The target is antibiotic biosynthesis monooxygenase.

Target sequence: MYGLIGRMTARAGQREALTAILLDRVALGMPGCLSYVVSHDPADPEAIRVSEVWINEAAHRDALADEAVKTLLRRGLPLIATFEDATVTTPVGGLGLG

Starting antibody Fv, numbered sequentially along each chain: VH: QVQLQESGPGLVKPSETLSLTCTVSGFSISNYEWHWVRQAPGKGLEWLGVIRSRGRTNYNTPFTSRLTISVDTSKNQFSLKLSSVTAADTAVYYCARDDESDLIHWGQGTLVTVSS VL: EIVLTQSPDFQSVTPKEKVTITCRASQSIYYFLHWYQQKPDQSPKLLIKHAFDLDSGIPSRFSGSGSGTDFTLTINSLEAEDAATYYCQQTFRYPLTFGQGTKLEIK

Backbone model:
């Protein structure tokens, strides 16, 4: 399994718009994704935390290559100011995976 | 139309403070992120720092003890102060606005020479 | 700090040919890599944002690709006006950093 845990900062006033785009990705389908959770960081009104679990790194890479996902990226990437935490993990299990 | 204009002395003596101002027209300075970037003659681009909403700043590591970026909202200006300068600080200094497209509005640049 | 390494440092090129410039990041920066063009005595000009998104008004002969650590700027049919220095820049994490630059000259 291939895990990603990250925290990004939206540009001022853009957290809701960015959140909506991150969640729109679910409607496109996420083949090989076992878990995808988008959360607001209660300590910072501009911050979003994302937790992802994939069957492997290739599934994650292939999902980002999808043209429909790239269209969402063109809308979403400009709304992100920076990342503060971005960590690859090796998930070993959990509830709700799958 | 966004316009940015750098102003300040072109010559600064070693050990003194380099002080520049960027005057912004076309947008309120409160709405975006404002950067300083420099380029030594014949060299590459070097990011110095940014001032963001509510006066938050981030500085490049070598400059954390010498660099101050500040905003004067009443004049729609932001400024750079770099203390204890040496000849290594000789460069063209650019101000830039960061919006949805990253640093897409640059000033014309102003050459600052540090010379004894 | 995230280091960006460009290749080549310098390239002498013939008009109409395809030119490829690479930028490698010292760690994954996802898509947060941007390309600038700078001509002598001018401010840098944004060409490509977020690795692949061509900025408005930039000719379609320019394109960008890559994600993570390896990125490419391509000029598919070089024109004389494309002689310039090209920089990659990352905005993934502070401090923001630039590559060392790639100078293109016309043969």
């Amino acid at each position: 399994m291939y895990g990603l845990i990250g925290r990004m900062t939206a540009r001022a006033g853009q957290r809701e718009a960015l959140t909506a785009i991150l969640l729109d990705r679910v409607a496109l389908g996420m083949p090989g994704c076992l878990s995808y959770v988008v959360s607001h960081d209660p300590a910072d009104p501009e911050a979003i935390r994302v937790s992802e679990v994939w069957i492997n790194e290739a599934a994650h890479r292939d999902a980002l290559a999808d043209e429909a996902v790239k269209t969402l990226l063109r809308r979403g990437l400009p709304l992100i100011a920076t990342f503060e935490d971005a960590t690859v993990t090796t998930p070993v299990g959990g509830l709700g995976l799958g | 139309q966004v316009q940015l204009q750098e102003s300040g002395p072109g010559l600064v003596k070693p050990s003194e403070t380099l002080s520049l101002t960027c005057t912004v027209s076309g947008f309120s300075i409160s709405n975006y992120e404002w950067h300083w970037v420099r380029q030594a003659p014949g060299k590459g681009l070097e990011w110095l720092g940014v001032i963001r909403s509510r006066g938050r700043t981030n500085y490049n590591t070598p400059f954390t003890s010498r660099l101050t970026i500040s905003v004067d909202t009443s004049k729609n200006q932001f400024s750079l102060k770099l203390s204890s300068v040496t000849a290594a600080d000789t460069a063209v200094y650019y101000c830039a606005r960061d919006d949805e497209s990253d640093l897409i509005h640059w000033g014309q640049g102003t050459l600052v020479t540090v010379s004894s | 700090e995230i280091v960006l390494t460009q290749s080549p440092d310098f390239q002498s090129v013939t008009p109409k040919e395809k030119v490829t410039i690479t930028c490698r990041a010292s760690q994954s920066i996802y898509y947060f890599l941007h390309w600038y063009q700078q001509k002598p005595d001018q401010s840098p000009k944004l060409l490509i944002k977020h690795a692949f998104d061509l900025d408005s008004g930039i000719p379609s002969r320019f394109s960008g690709s890559g994600s993570g650590t390896d990125f490419t700027l391509t000029i598919n049919s070089l024109e004389a006006e494309d002689a310039a220095t090209y920089y990659c820049q990352q905005t993934f994490r502070y401090p923001l950093t630039f590559g060392q630059g790639t100078k293109l000259e016309i043969k």

All structures and binding outcomes here are computational predictions, not assay results.

Light-chain H50 rests against target L77 and P78, while light-chain R93 grazes target residues F83 through A86. Is changing H to L at position 50 and R to L at position 93 likely to gain or lose affinity?

Prediction: Likely to lose affinity, so the starting design remains the current lead. No reliable pose emerges. Leucine may fit the target helix less well than the flat histidine ring, but either change could be responsible.

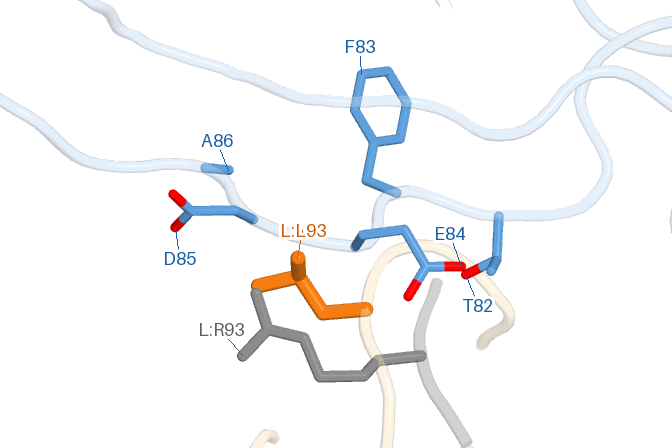
Light-chain R (gray) to L (orange) at position 93, with target T82 through A86 in blue. The close-ups each come from a single predicted structure, whose polar contacts are dashed; the text follows the consensus of the predictions, so the two can differ.

Heavy-chain R56 forms a salt bridge with target E46, and light-chain D53 forms one with target R74. Does changing R to L at position 56 and D to S at position 53 impair binding?

Prediction: Yes, binding is expected to suffer. The pose is uncertain, but neutral side chains cannot form either salt bridge, which plausibly explains the loss.

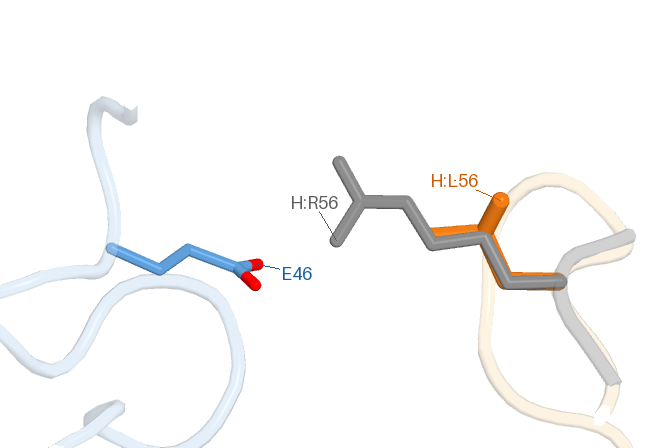
Heavy-chain R to L at position 56, overlaid on the earlier pose, with target E46.

Light-chain Y30 has no stable contact with the target. What does changing Y to L at position 30 do to binding?

Prediction: It impairs modelled binding and leaves no dependable pose. The contacts do not explain this, though an aromatic ring may help shape the loop.

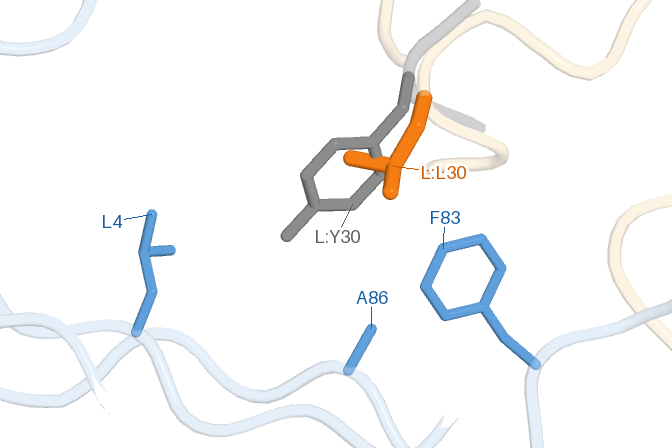
Light-chain Y to L at position 30, with target L4, F83 and A86.

Neither heavy-chain W34 nor light-chain Y30 touches the target consistently. Does changing W to N at position 34 and Y to R at position 30 weaken the interaction?

Prediction: Yes, the computed interaction weakens greatly, and the binder cannot be placed with confidence. The tryptophan may support the heavy-chain fold, and arginine may suit the nearby hydrophobic target surface poorly.

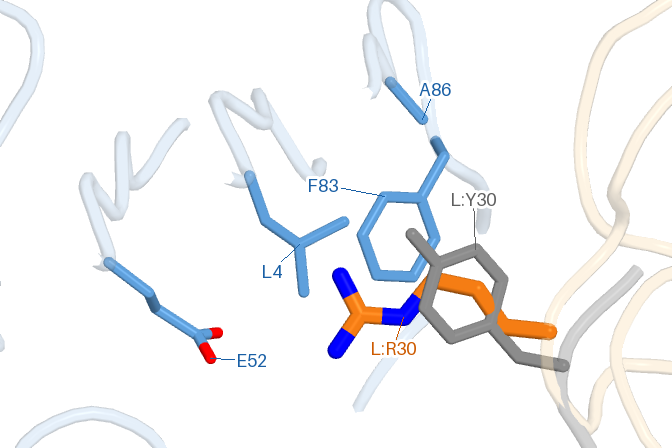
Light-chain Y to R at position 30, with target L4, E52, F83 and A86.

Heavy-chain D98 makes a salt bridge with target R11, and light-chain Y31 lies against target L73 and L77. Is affinity likely to rise or fall with D to E at position 98 and Y to T at position 31?

Prediction: Likely to fall sharply, with the pose unresolved. Threonine probably covers the leucines poorly, while glutamate keeps the charge but may misplace it. The two effects cannot be separated here.

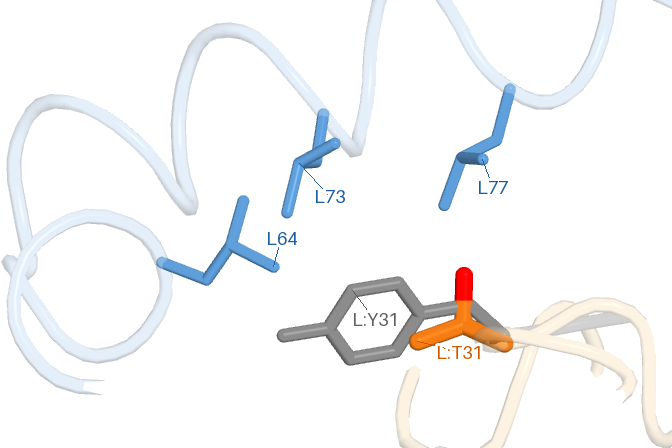
Light-chain Y to T at position 31, overlaid on the earlier pose, with target L64, L73 and L77.

Does changing only light-chain Y to H at position 31, where the tyrosine meets target L73 and L77, impair binding?

Prediction: Yes, predicted binding is severely impaired, and no trustworthy pose is found. A ring alone seems insufficient: histidine is smaller and more polar, probably a poor partner for these helical leucines.

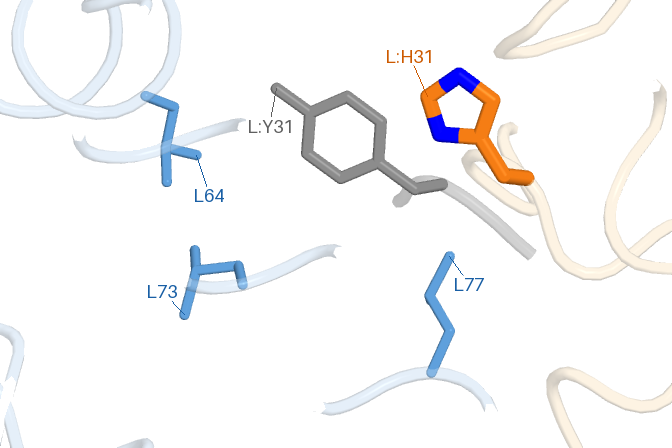
Light-chain Y to H at position 31, with target L64, L73 and L77.

Light-chain F52 leans on target R74 and L77. Light-chain F92 touches target F83 and A86, and its backbone hydrogen-bonds to that of F83. How do F to E at position 52 and F to P at position 92 affect binding?

Prediction: They reduce expected binding, and the new contacts are uncertain. Glutamate may sacrifice hydrophobic packing, while proline, which restricts the backbone and lacks an amide hydrogen, may disrupt pairing with the target strand.

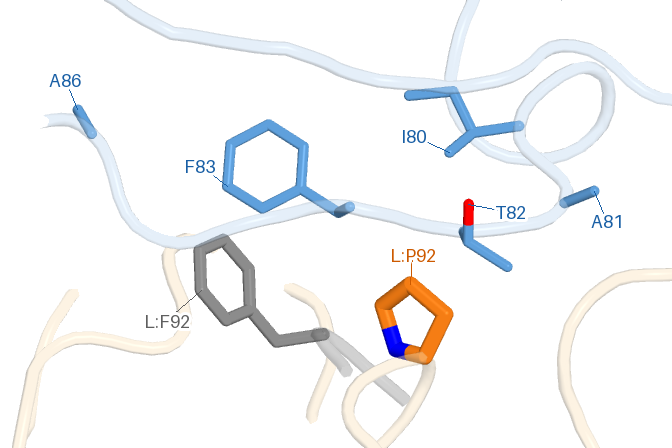
Light-chain F to P at position 92, with target I80 through F83 and A86.

Heavy-chain D99 only brushes target R11, and light-chain Y30 has no lasting target contact. Does changing D to R at position 99 and Y to F at position 30 weaken the interaction?

Prediction: No, the modelled interaction tightens, and both changes enter the current lead. Heavy-chain R99 still just brushes target R11, but light-chain F30 settles against target L64, L73 and L77. Losing the hydroxyl may let the ring join this hydrophobic patch, although this round isolates neither change.

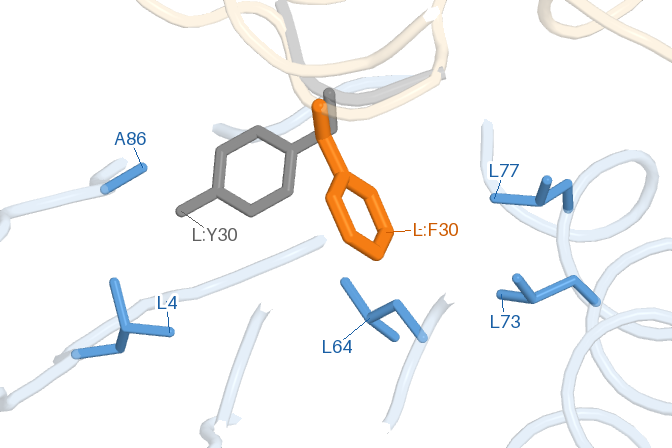
Light-chain Y to F at position 30, with target L64, L73 and L77.

Light-chain F32 contacts target L77, I80 and F83. Is a variant with F to M at position 32 likely to gain or lose affinity?

Prediction: Likely to gain affinity, and it becomes the current lead. Light-chain M32 keeps target I80 and F83 but gives up L77. Its flexible, nonpolar side chain may fit this space more comfortably than a rigid ring.

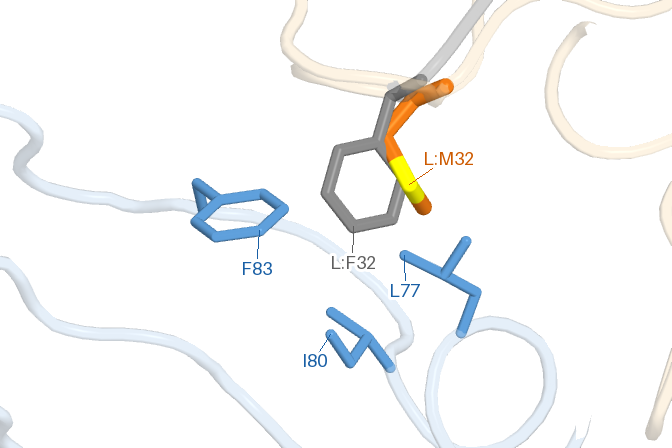
Light-chain F to M at position 32, with target L77, I80 and F83.

Heavy-chain S101 makes no persistent target contact. Does changing S to G at position 101 impair binding?

Prediction: No, computed binding stays about the same, and the change is not kept. The glycine only skims target R11, suggesting that the serine side chain contributes little.

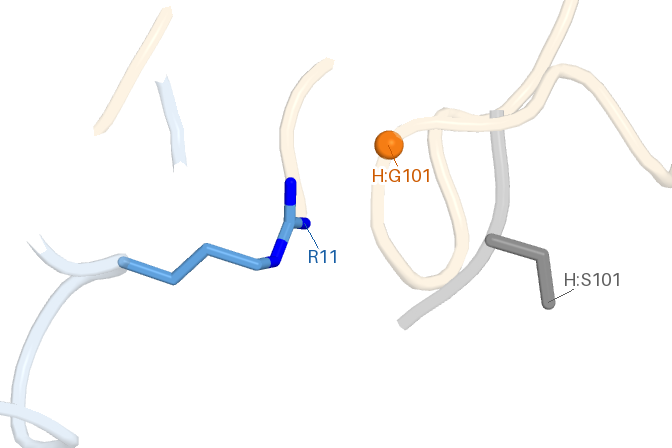
Heavy-chain S to G at position 101, with the earlier binder overlaid on the new pose and target R11 shown.

Heavy-chain E100 lightly touches target R11 and P78, while light-chain M32 sits against target I80 and F83. What do E to D at position 100 and M to F at position 32 do to binding?

Prediction: They greatly impair predicted binding. Heavy-chain D100 has no regular target contact, and light-chain F32 regains target L77 alongside I80 and F83. Undoing the favorable methionine probably contributes, and the shorter acid may add to the loss.

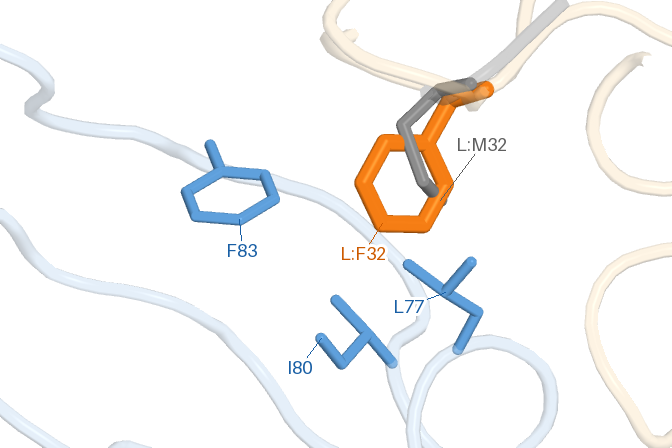
Light-chain M to F at position 32, with target L77, I80 and F83.

In the current lead, the backbone of heavy-chain R99 hydrogen-bonds to target R11, and light-chain Y31 covers target L73 and L77. Does changing R to E at position 99 and Y to R at position 31 weaken the interaction?

Prediction: Yes, a much weaker interaction is expected, without a convincing pose. Placing a charge against the leucines is a plausible cause, though the glutamate could also matter.

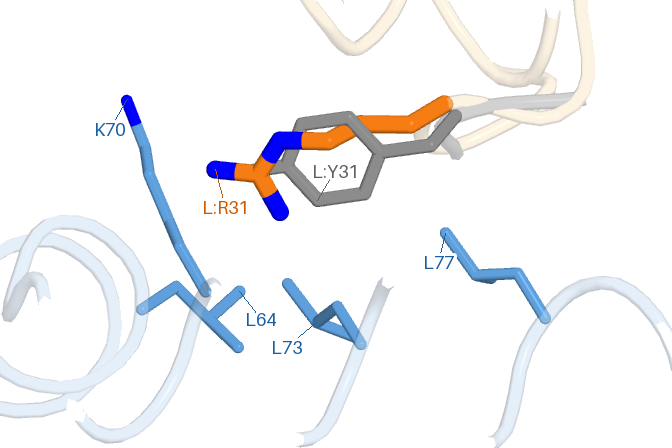
Light-chain Y to R at position 31, overlaid on the earlier pose, with target L64, K70, L73 and L77.

Light-chain F30 now rests on target L73 and L77. Is changing F to Q at position 30 likely to raise or lower affinity?

Prediction: Likely to lower it substantially. The glutamine leaves the leucines and meets target F83 instead. A polar amide apparently cannot replace the ring's hydrophobic packing.

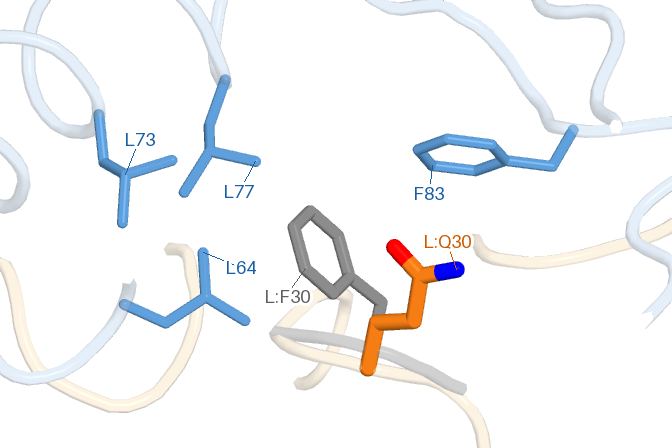
Light-chain F to Q at position 30, with target L64, L73, L77 and F83.

Heavy-chain R99 hydrogen-bonds to target R11 through its backbone. Does changing R to D at position 99 impair binding?

Prediction: No, modelled binding is essentially intact, and the current lead retains arginine. Aspartate makes the same backbone bond, which may explain why opposite charges serve equally. This points to light-chain F30 as the source of the earlier paired gain.

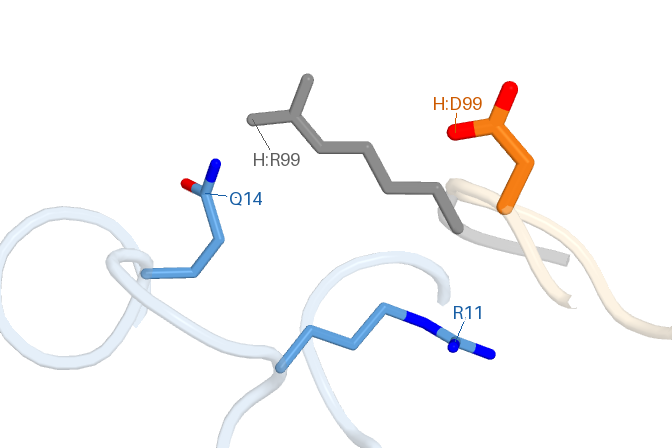
Heavy-chain R to D at position 99, with target R11 and Q14.

Light-chain Y31 contacts target L73 and L77, while light-chain F92 meets target F83 through both ring and backbone. What do Y to R at position 31 and F to N at position 92 do to binding?

Prediction: They sharply reduce computed binding, leaving the pose undetermined. Asparagine could in principle keep the backbone bond, so losing the tyrosine is the likelier cause, although it is not isolated here.

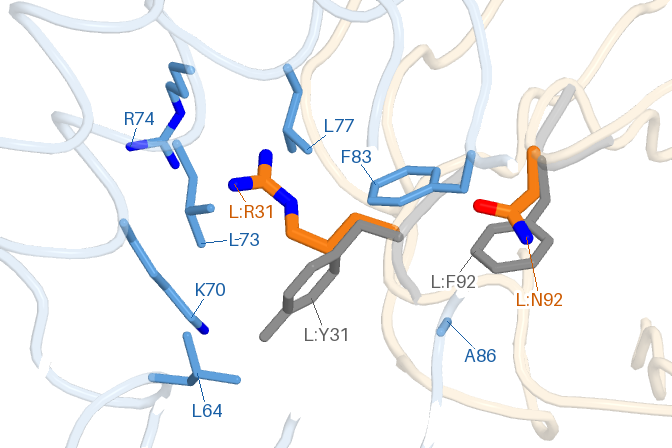
Light-chain Y to R at position 31 and F to N at position 92, overlaid on the earlier pose, with target L73, L77 and F83.

Heavy-chain E100 grazes target R11 and P78, and light-chain F92 lies against target F83 while pairing with its backbone. Does changing E to A at position 100 and F to A at position 92 weaken the interaction?

Prediction: No, the interaction is predicted to tighten, and both changes join the current lead. Heavy-chain A100 nestles against target P78, and light-chain A92 keeps the backbone bond without the ring's packing. Elsewhere, light-chain F52 gains target K70 and L73, while light-chain F30 loses target L73 and light-chain M32 loses target F83. Smaller side chains may let the interface resettle, but neither change can be credited alone.

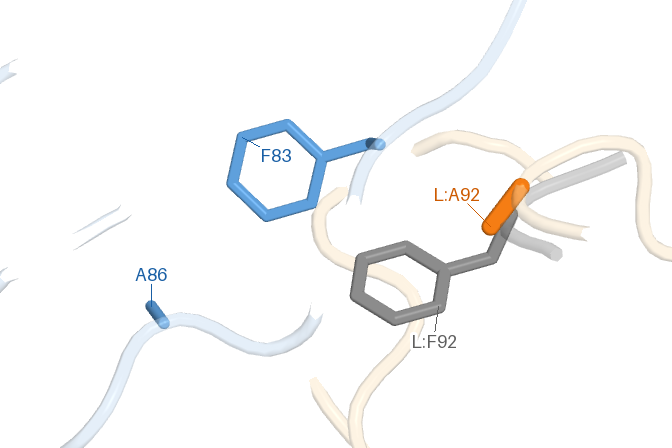
Light-chain F to A at position 92, with target F83 and A86.

Heavy-chain D98 forms a salt bridge with target R11. Is changing D to I at position 98 likely to gain or lose affinity?

Prediction: Likely to lose affinity, so the current lead stands. Isoleucine makes no stable target contact. Heavy-chain R99 gains a hydrogen bond from its backbone to target R11 and another to the backbone of target A81, but these apparently cannot replace the salt bridge.

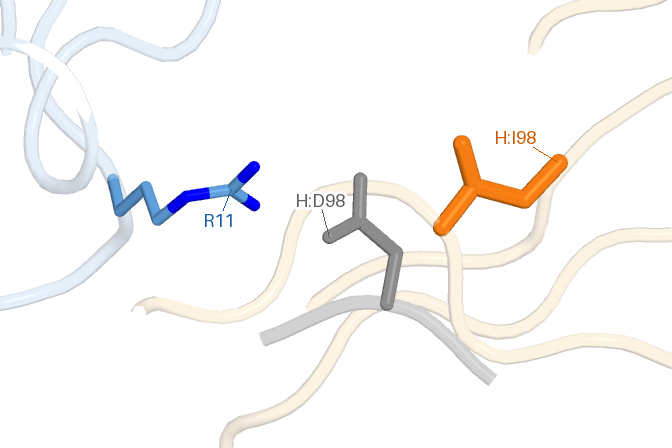
Heavy-chain D to I at position 98, with target R11.

The best design overall comes from round 16. Its heavy-chain changes are D to R at position 99 and E to A at position 100. Its light-chain changes are Y to F at position 30, F to M at position 32 and F to A at position 92. It is predicted to bind far better than the start, with moderate confidence in the modelled interface.

Final sequence: VH: QVQLQESGPGLVKPSETLSLTCTVSGFSISNYEWHWVRQAPGKGLEWLGVIRSRGRTNYNTPFTSRLTISVDTSKNQFSLKLSSVTAADTAVYYCARDRASDLIHWGQGTLVTVSS VL: EIVLTQSPDFQSVTPKEKVTITCRASQSIFYMLHWYQQKPDQSPKLLIKHAFDLDSGIPSRFSGSGSGTDFTLTINSLEAEDAATYYCQQTARYPLTFGQGTKLEIK

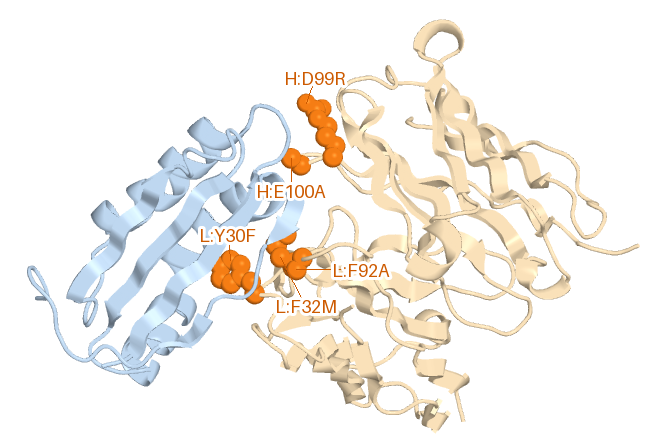
The final complex, with the target pale blue, the binder pale orange and side chains that differ from the start as orange spheres.

What does this target want from a binder?

The predictions favor hydrophobic cover for target L73, L77, P78, I80 and F83. That means phenylalanine at light-chain position 30, tyrosine at 31 and flexible methionine at 32. Light-chain H50 and F52 add rings against the target helix, though neither is tested alone, and light-chain Y94 meets target T82.

Around this patch, the favored design pairs acids with arginines: heavy-chain E33 and D98 with target R11, and light-chain D53 with target R74. Alanines at heavy-chain position 100 and light-chain position 92 are favored together, the latter preserving the backbone bond to target F83. Heavy-chain position 99 tolerates arginine or aspartate.

The predictions argue against leucine or glutamine at light-chain position 30, smaller polar or charged residues at light-chain position 31, and removing the acid at heavy-chain position 98. Less certainly, they disfavor proline at light-chain position 92 and the loss of heavy-chain W34.